The target is a HicB family protein from the Parcubacteria group.

Target sequence: MMYNFATIITKEGRWYVARAVELGVVSQGRNVKDAKENLREAVELFLEDNPRWKKMAPRHVPLITTLKLQRV

Starting antibody Fv, with heavy (HC) and light (LC) chains each numbered sequentially: VH: EVQLQQPGPVLVKPGASVRMSCKASGYTLTYATYNWVKQSHGKSLEWIGIISELLGLTKYNQKFKGKATLTVDTSSSTAYMELNSLTSEDSAVYYCTRTEFDVFTLIPYSYWGQGTSVTVSS VL: DVVLTQTPLSLPVNIGDQASISCKSTKSNPKYDRIMVRDWYLQKPGQSPQLLIYLLSNRASGVPDRFSGSGSGTDFTLKISRVEAEDLGVYYCFQSPVSNTFGSGTKLEIK

In silico complex, binder last:
């Protein structure tokens, strides 16, 4: 069973910074994919000592995304 | 502006427990964590642990597992740390710090309490 | 176990000098080096610590632009381009979220 953590990814200079905002866990990468994967590893390490999250009821996490329009 | 209130100095006997509070007041943001930090007299800072305000999930420094217990009461914006089985080595100033993240500006804010001095004496 | 070693432990300066503080972490696992982030804190005499630099090079709110952070790998540096009296105190590097660890501290003091 999957549990979702709210995540924000921003470009800050040359780095993509990924934040699990509910946990205060932050990581970074050279691109969005790497930043997200590095954050996953950091969150897993954060949670390894606290198994309570496995018993938490699933909840809706808000989705914020981009809407792209073509400029011509 | 957020302010963090911690209790004033406490004197406790060896073997006892102490529970200290960290109350946040002011305009607080939704996504916040509390960290607790130990500073023995004249020494460096030691990280004790972190607790998520929204989720109540924790991570501890291995040195403080079994020694410290972190909790949070979201309704009162108050974090707590309990230290058990106190010894003279636990005599220190204990800081709480609240980190908030503004999801619109993407800026973290860091607030520190004034610290609680704990003295363990025979 | 990750240890953050700061150099120097004491840094005497004159007002107006440039100051440079180094922080080095021991490698415990190259995988973890990839995911870690680095911050700097200042503890002025008689005060609580305050965040100075986060994510290696970002200044916290209200921090003057004479403070800058940089680094790569296990090594990172805090620089003060022109030391002012209000900059005196103990500087700590910090590493997270793996092995949340403060450095040993560097006392910036007047010669």
């Amino acid at each position: 069973m999957m549990y979702n953590f709210a995540t924000i990814i921003t470009k800050e200079g040359r780095w993509y910074v990924a934040r699990a905002v509910e946990l205060g866990v932050v990581s970074q990468g050279r691109n969005v994919k790497d930043a997200k994967e590095n954050l996953r590893e950091a969150v897993e390490l954060f949670l390894e000592d606290n198994p309570r999250w496995k018993k938490m009821a699933p909840r809706h996490v808000p989705l914020i995304t981009t809407l792209k329009l073509q400029r011509v | 502006e957020v302010q963090l209130q911690q209790p004033g100095p406490v004197l406790v006997k060896p073997g006892a427990s102490v529970r200290m509070s960290c109350k946040a007041s002011g305009y607080t943001l939704t996504y916040a964590t509390y960290n607790w930090v130990k500073q023995s007299h004249g020494k460096s800072l030691e990280w004790i642990g972190i607790i998520s305000e929204l989720l109540g999930l924790t991570k501890y420094n291995q040195k403080f597992k079994g020694k410290a217990t972190l909790t949070v009461d979201t309704s009162s914006s108050t974090a707590y740390m309990e230290l058990n089985s106190l010894t003279s080595e636990d005599s220190a100033v204990y800081y709480c710090t609240r980190t908030e993240f503004d999801v619109f500006t993407l800026i973290p804010y860091s607030y520190w309490g004034q610290g609680t001095s704990v003295t363990v004496s025979s | 176990d990750v240890v953050l070693t700061q150099t120097p432990l004491s840094l005497p300066v004159n007002i107006g000098d440039q100051a440079s503080i180094s922080c080095k972490s021991t490698k415990s696992n190259p995988k973890y080096d990839r995911i870690m982030v680095r911050d700097w804190y200042l503890q002025k005499p008689g005060q609580s610590p305050q965040l100075l630099i986060y994510l290696l090079s970002n200044r916290a709110s209200g921090v003057p632009d004479r403070f800058s952070g940089s680094g790569s790998g296990t090594d990172f540096t805090l620089k003060i381009s022109r030391v002012e009296a209000e900059d005196l105190g103990v500087y700590y590097c910090f590493q997270s979220p793996v092995s949340n660890t403060f450095g040993s501290g560097t006392k910036l003091e007047i010669k």

All structures and changes in binding described here were predicted by computation, and none was measured.

The first step put histidine in place of HC Tyr31, tyrosine in place of HC Gly56 and isoleucine in place of HC Leu106, a combination predicted to be deleterious. HC Tyr31 had rested against the target's Val21 and Glu22, whereas histidine only grazed Val21. HC position 56 lost its backbone hydrogen bond to target Arg52, and HC Ile106 traded target Thr10 for Glu12, Val17 and Arg19. The starting design remained the reference.

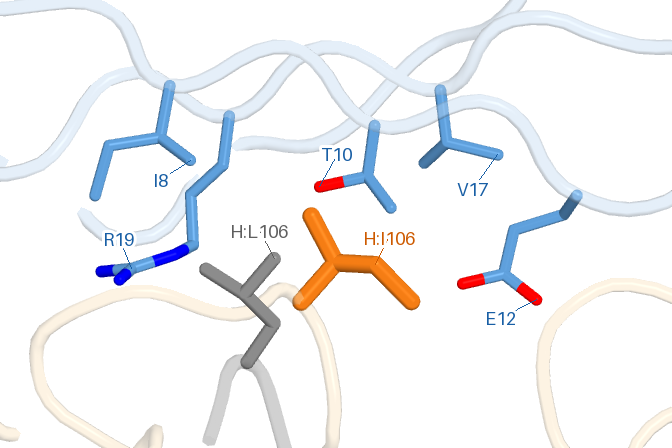
Isoleucine (orange) in place of HC Leu106 (gray, old binder overlaid on the new pose), with target Ile8, Thr10, Glu12, Val17 and Arg19 in blue. Dashes in these pictures mark polar contacts in a single prediction; some don't hold up in repeat predictions, and the text doesn't count them.

Aspartate in place of HC Ser52, on its own, was predicted to be deleterious. The serine had hydrogen-bonded to the backbone of target Glu22 and touched Leu23. The variant could not be placed reliably, but a negative charge probably sits badly between an acidic and a greasy neighbor.

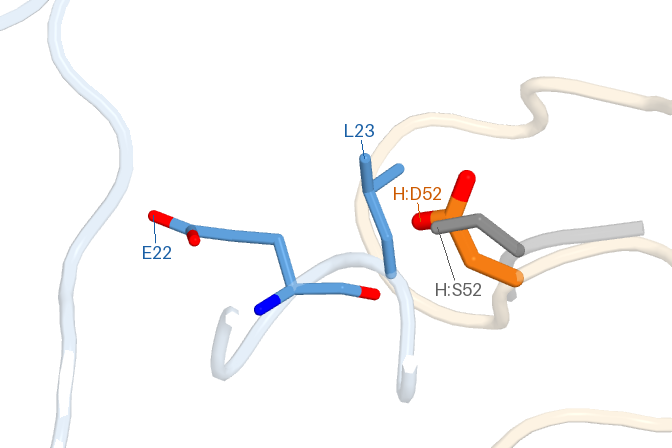
Aspartate in place of HC Ser52, with target Glu22 and Leu23.

Proline in place of HC Lys59, with glutamate in place of LC Ile35, was predicted to be strongly deleterious. The lysine had engaged the target's Leu45 backbone, Phe46 and Asp49, while the isoleucine lay against its Asn38, Glu41 and Ala42. No trustworthy pose emerged. Proline cannot supply lysine's salt bridge, and glutamate might repel target Glu41, so either could be responsible.

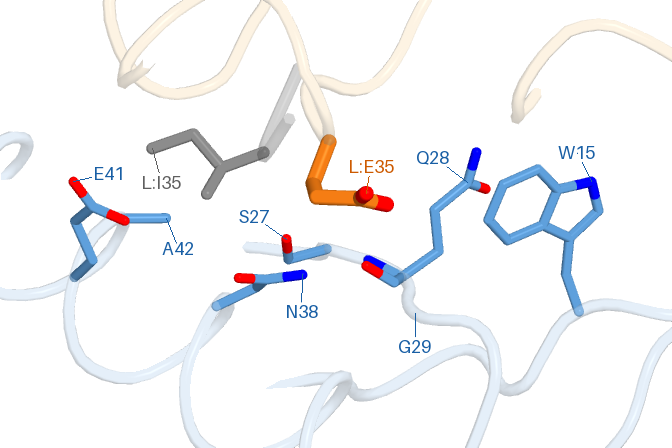
Glutamate in place of LC Ile35, with target residues including Asn38, Glu41 and Ala42.

Next came alanine in place of HC Ser52, isoleucine in place of HC Val103 and leucine in place of LC Val37, together predicted to be beneficial. The alanine gave up serine's hydrogen bond but stayed against target Leu23. HC Ile103 kept the contact with target Ile8, and LC Leu37 settled onto target Val26, which valine had scarcely reached. Better nonpolar packing may explain the shared gain. This design became the reference.

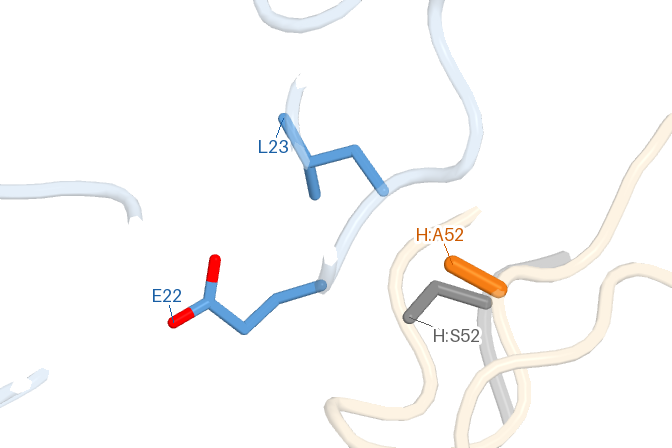
Alanine in place of HC Ser52, with target Glu22 and Leu23.

With asparagine in place of HC Tyr31 and glutamine in place of HC Leu55, the predicted effect was strongly deleterious. The asparagine still met target Val21 but lacked the backbone hydrogen bond to Arg19 seen in the reference. The glutamine retained target Glu22 and Met56 while losing Arg59. Both substitutions removed hydrophobic surface, a plausible cost.

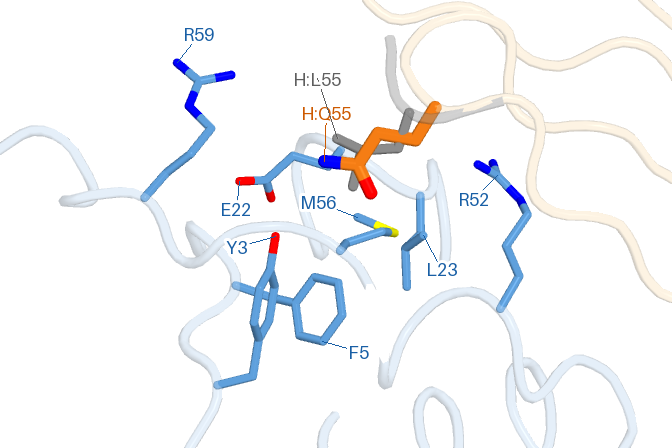
Glutamine in place of HC Leu55, with target residues including Glu22, Met56 and Arg59.

Isoleucine in place of HC Leu55, lysine in place of LC Arg34 and valine in place of LC Leu37 were jointly predicted to be deleterious. The isoleucine exchanged target Arg59 for Leu23, and the valine still reached target Val26. The clearest loss was LC Arg34's salt bridge to target Glu41: lysine kept the charge but made only a backbone hydrogen bond to target Asn38.

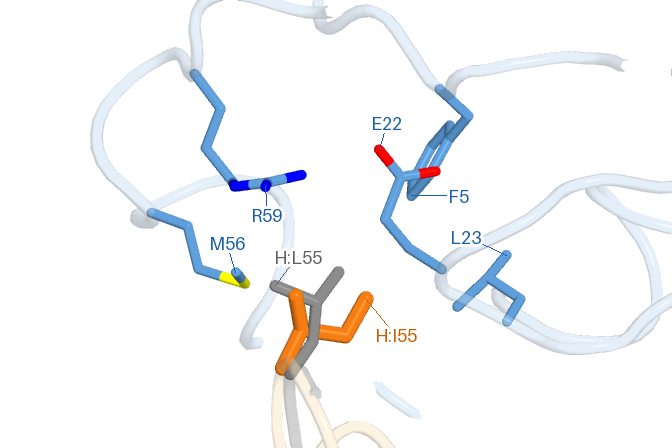
Isoleucine in place of HC Leu55, with target residues including Glu22, Leu23, Met56 and Arg59.

The following step, serine in place of LC Arg34 alone, was predicted to be deleterious. The arginine had hydrogen-bonded to target Asn38 and paired with Glu41, while the short serine made only glancing contacts. Taken with the lysine variant, this suggests the site wants arginine's reach and broad guanidinium group, beyond just its charge.

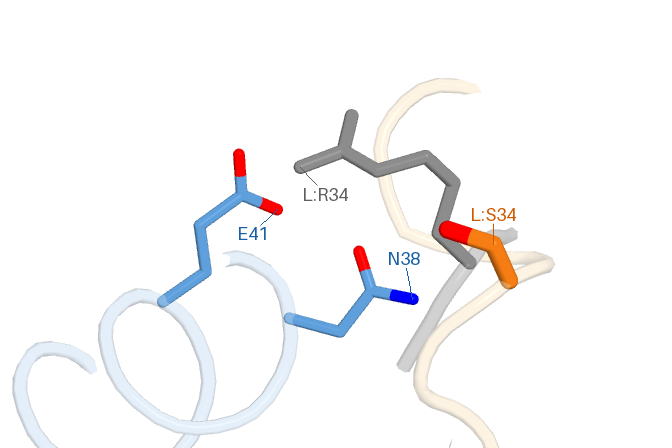
Serine in place of LC Arg34, with target Asn38 and Glu41.

Aspartate in place of both HC Pro108 and LC Asn29 was predicted to be beneficial. Neither original residue had touched the target consistently. HC Asp108 now formed a salt bridge with target Arg19, while LC Asp29 stayed out of steady contact. The new charge pair is the likelier cause, though it was not tested separately. Both substitutions entered the reference.

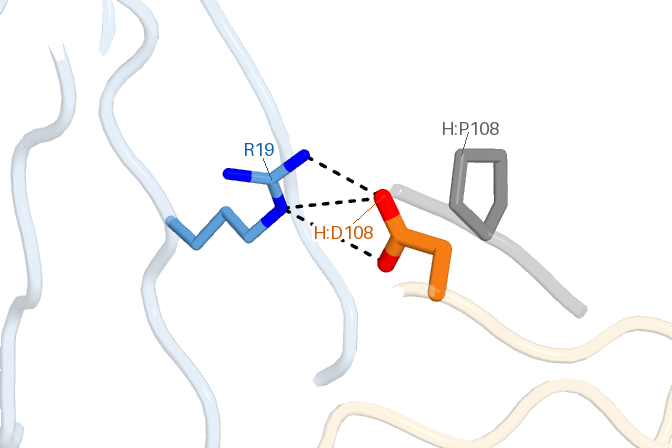
Aspartate in place of HC Pro108, with target Arg19.

For arginine in place of LC Leu37, the prediction was neutral. Leucine's packing on target Val26 dwindled to a light touch, but contacts appeared elsewhere, including a backbone hydrogen bond between LC Arg34 and target Gln28. These may have offset the loss. The reference kept leucine.

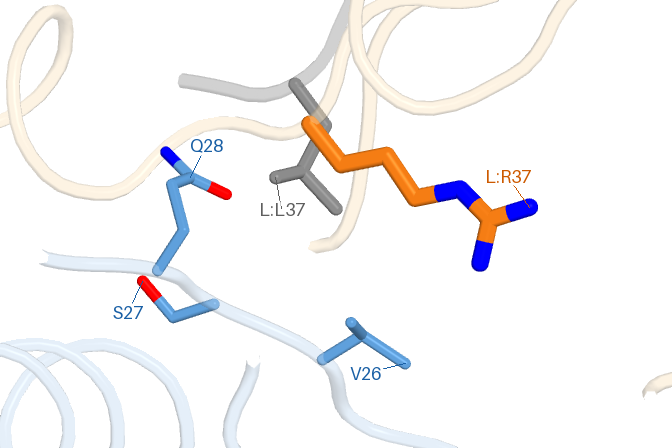
Arginine in place of LC Leu37, with target Val26, Ser27 and Gln28.

Lysine in place of LC Asn58 was predicted to be beneficial. Asparagine had hardly reached target Glu12, and the longer, positively charged lysine formed a salt bridge with it. That apparently outweighed the nearby like charge of target Arg19. This variant took over as the reference.

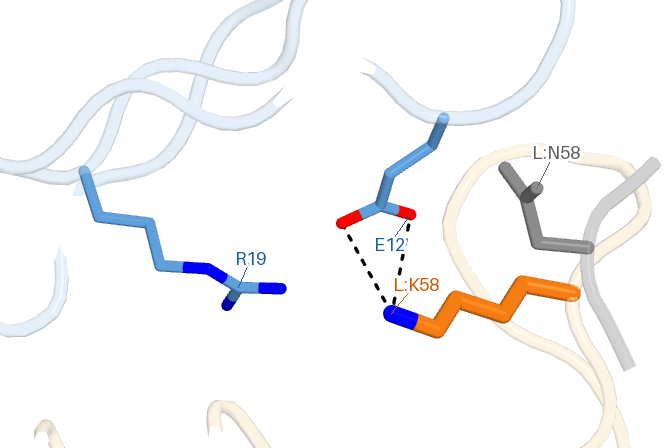
Lysine in place of LC Asn58, with target Glu12 and Arg19.

Glutamine in place of HC Gly56 and arginine in place of HC Lys59 were predicted to be neutral as a pair. The glutamine gained a backbone hydrogen bond to target Arg52. The arginine preserved lysine's contacts with the target's Leu45 backbone and Phe46, but not its salt bridge to Asp49. Gain and loss may have cancelled, and neither substitution was kept.

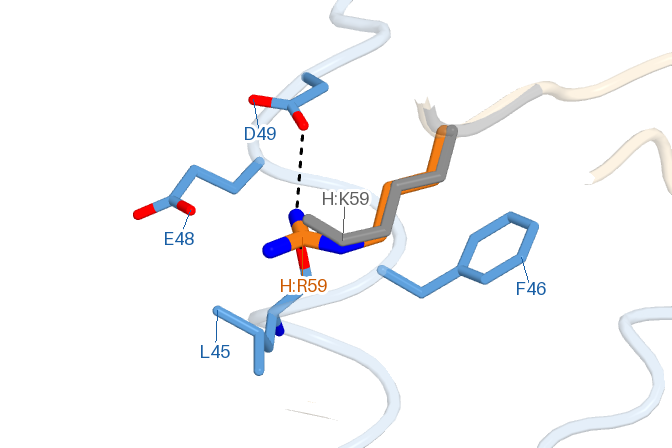
Arginine in place of HC Lys59, with target Leu45, Phe46, Glu48 and Asp49.

Another step combined histidine in place of HC Leu54, arginine in place of HC Lys59 and isoleucine in place of LC Leu37, and was predicted to be deleterious. Histidine largely lost leucine's packing on target Glu22, arginine again missed target Asp49, and isoleucine stayed on target Val26. Since the arginine had been tolerated in another pairing, the histidine is a reasonable suspect.

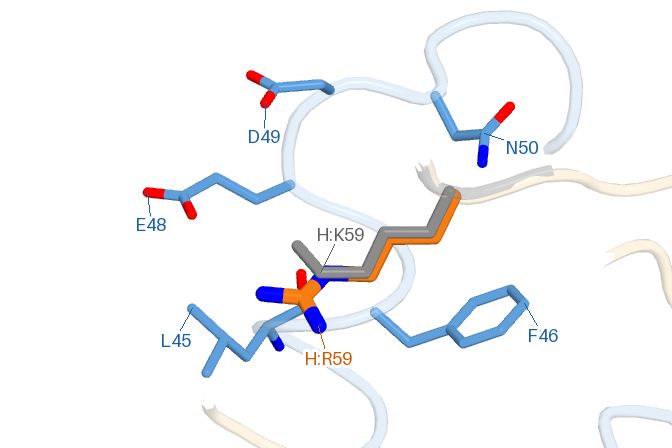
Arginine in place of HC Lys59, with target residues including Leu45, Phe46 and Asp49.

Valine in place of HC Leu54, histidine in place of LC Lys31 and phenylalanine in place of LC Leu37 gave a deleterious prediction. The histidine moved against target Glu41, and the phenylalanine spread from target Val26 onto Ser27 and Gln28. However, the shorter valine barely reached target Glu22, and LC Leu55 and LC Pro97 lost target Val17 and Leu45, respectively. The added contacts apparently did not compensate.

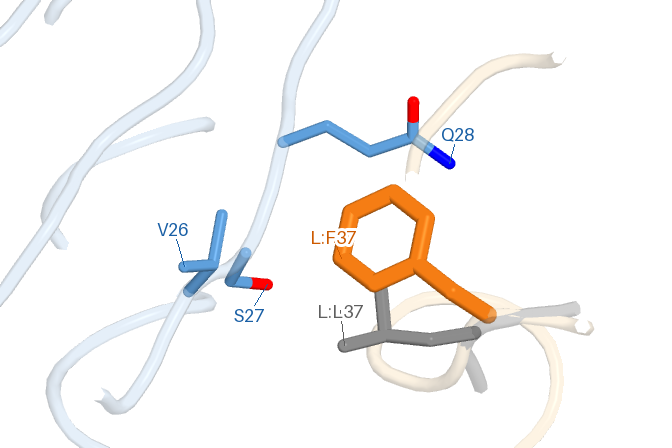
Phenylalanine in place of LC Leu37, with target Val26, Ser27 and Gln28.

Methionine in place of HC Leu54, glycine in place of HC Leu55 and methionine in place of LC Leu55 were predicted to be deleterious together. Both methionines maintained the old contacts, with target Glu22 and Val17 respectively. Glycine, having no side chain, gave up target Phe5, Glu22 and Met56 for a backbone hydrogen bond to Arg52, probably a poor exchange.

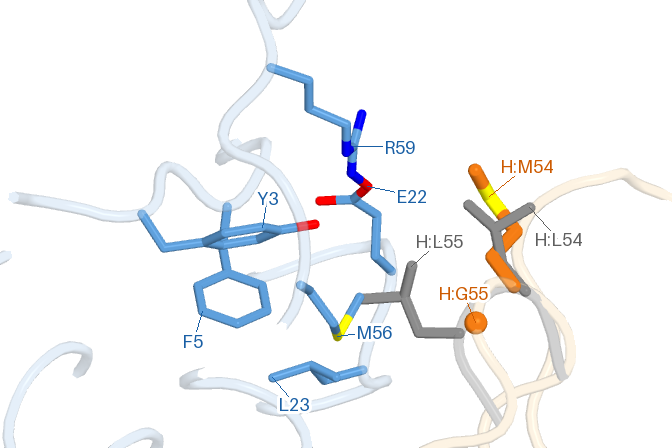
Glycine in place of HC Leu55 and methionine in place of HC Leu54, with target residues including Phe5, Glu22 and Met56.

Tyrosine in place of HC Leu55, glutamate in place of HC Asp108 and glutamine in place of LC Ile35 were predicted to be strongly deleterious. The glutamate still paired with target Arg19, and the tyrosine hydrogen-bonded to target Glu22 but left Phe5. The glutamine hydrogen-bonded to target Asn38 and Glu41 and lost Ala42, while LC Arg34 lost its bonds to Asn38 and Glu41. The glutamine may have displaced a better partner.

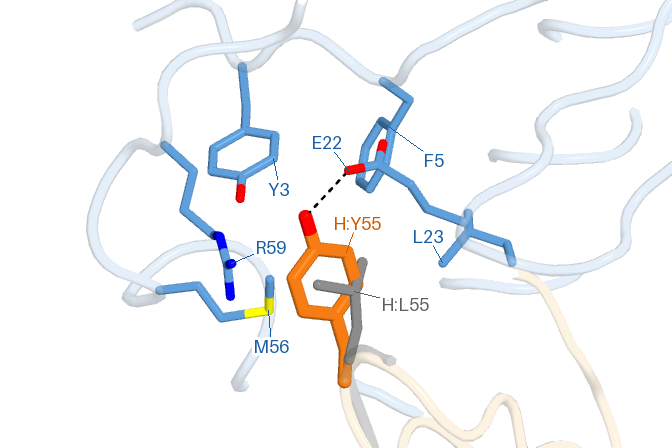
Tyrosine in place of HC Leu55, with target residues including Phe5, Glu22 and Met56.

Proline in place of HC Ala52, asparagine in place of HC Leu57 and leucine in place of HC Phe101 drew a strongly deleterious prediction. The proline added target Phe46 to its contact with Leu23, and the leucine kept target Arg19 and Val21. The asparagine reached target Leu47 but abandoned Trp53 and Met56. A polar group in this hydrophobic patch could be costly, as could proline's backbone constraint.

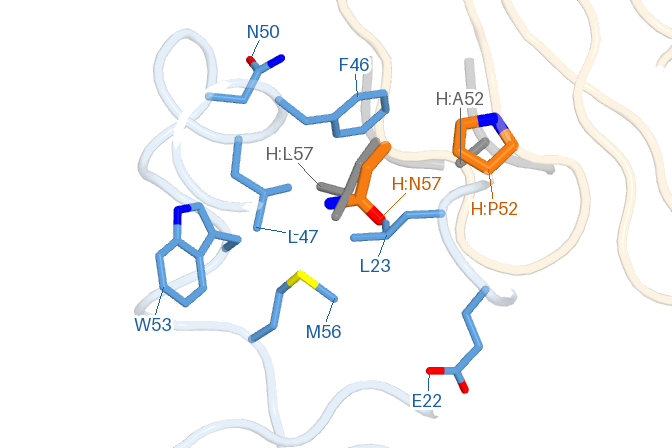
Asparagine in place of HC Leu57 and proline in place of HC Ala52, with target residues including Leu23, Phe46, Trp53 and Met56.

The best design overall was the reference established by LC Lys58, which also carried HC Ala52, HC Ile103, HC Asp108, LC Asp29 and LC Leu37. It had a confidently modelled interface and was predicted to bind far better than the start.

Final sequence: VH: EVQLQQPGPVLVKPGASVRMSCKASGYTLTYATYNWVKQSHGKSLEWIGIIAELLGLTKYNQKFKGKATLTVDTSSSTAYMELNSLTSEDSAVYYCTRTEFDIFTLIDYSYWGQGTSVTVSS VL: DVVLTQTPLSLPVNIGDQASISCKSTKSDPKYDRIMLRDWYLQKPGQSPQLLIYLLSKRASGVPDRFSGSGSGTDFTLKISRVEAEDLGVYYCFQSPVSNTFGSGTKLEIK

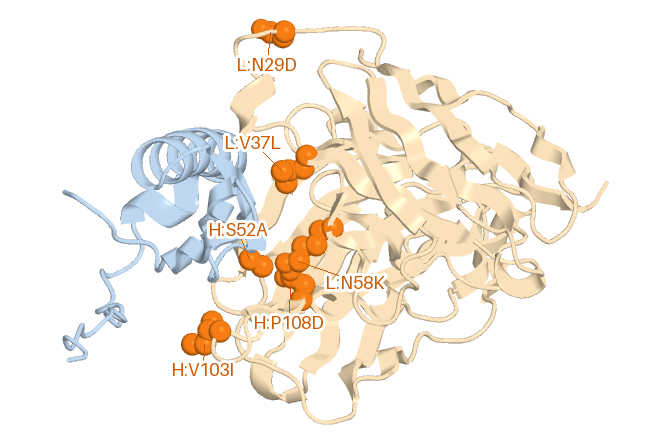
The final complex, with the target pale blue, the binder pale orange and side chains that differ from the start as orange spheres.

Against this target, the predictions favored nonpolar packing supported by well-placed charges. HC Leu54, Leu55 and Leu57 covered the target's Phe5, Glu22, Leu23, Trp53 and Met56, with a small, uncharged residue at HC position 52. HC Tyr31, Phe101 and Ile103 covered target Val21 and Ile8, and LC Ile35 lay on the helix at target Ala42. Among charges, the predictions favored LC Arg34 facing target Glu41, LC Lys58 facing target Glu12 and HC Asp108 facing target Arg19. HC position 59 accepted lysine or arginine beside target Phe46, and LC position 37 took leucine or arginine.

The predictions disfavored an acid at HC position 52 and a shorter side chain at LC position 34. They also argued against polar replacements for HC Leu55, HC Leu57 or LC Ile35, even when these added hydrogen bonds, although that evidence came only from combined substitutions.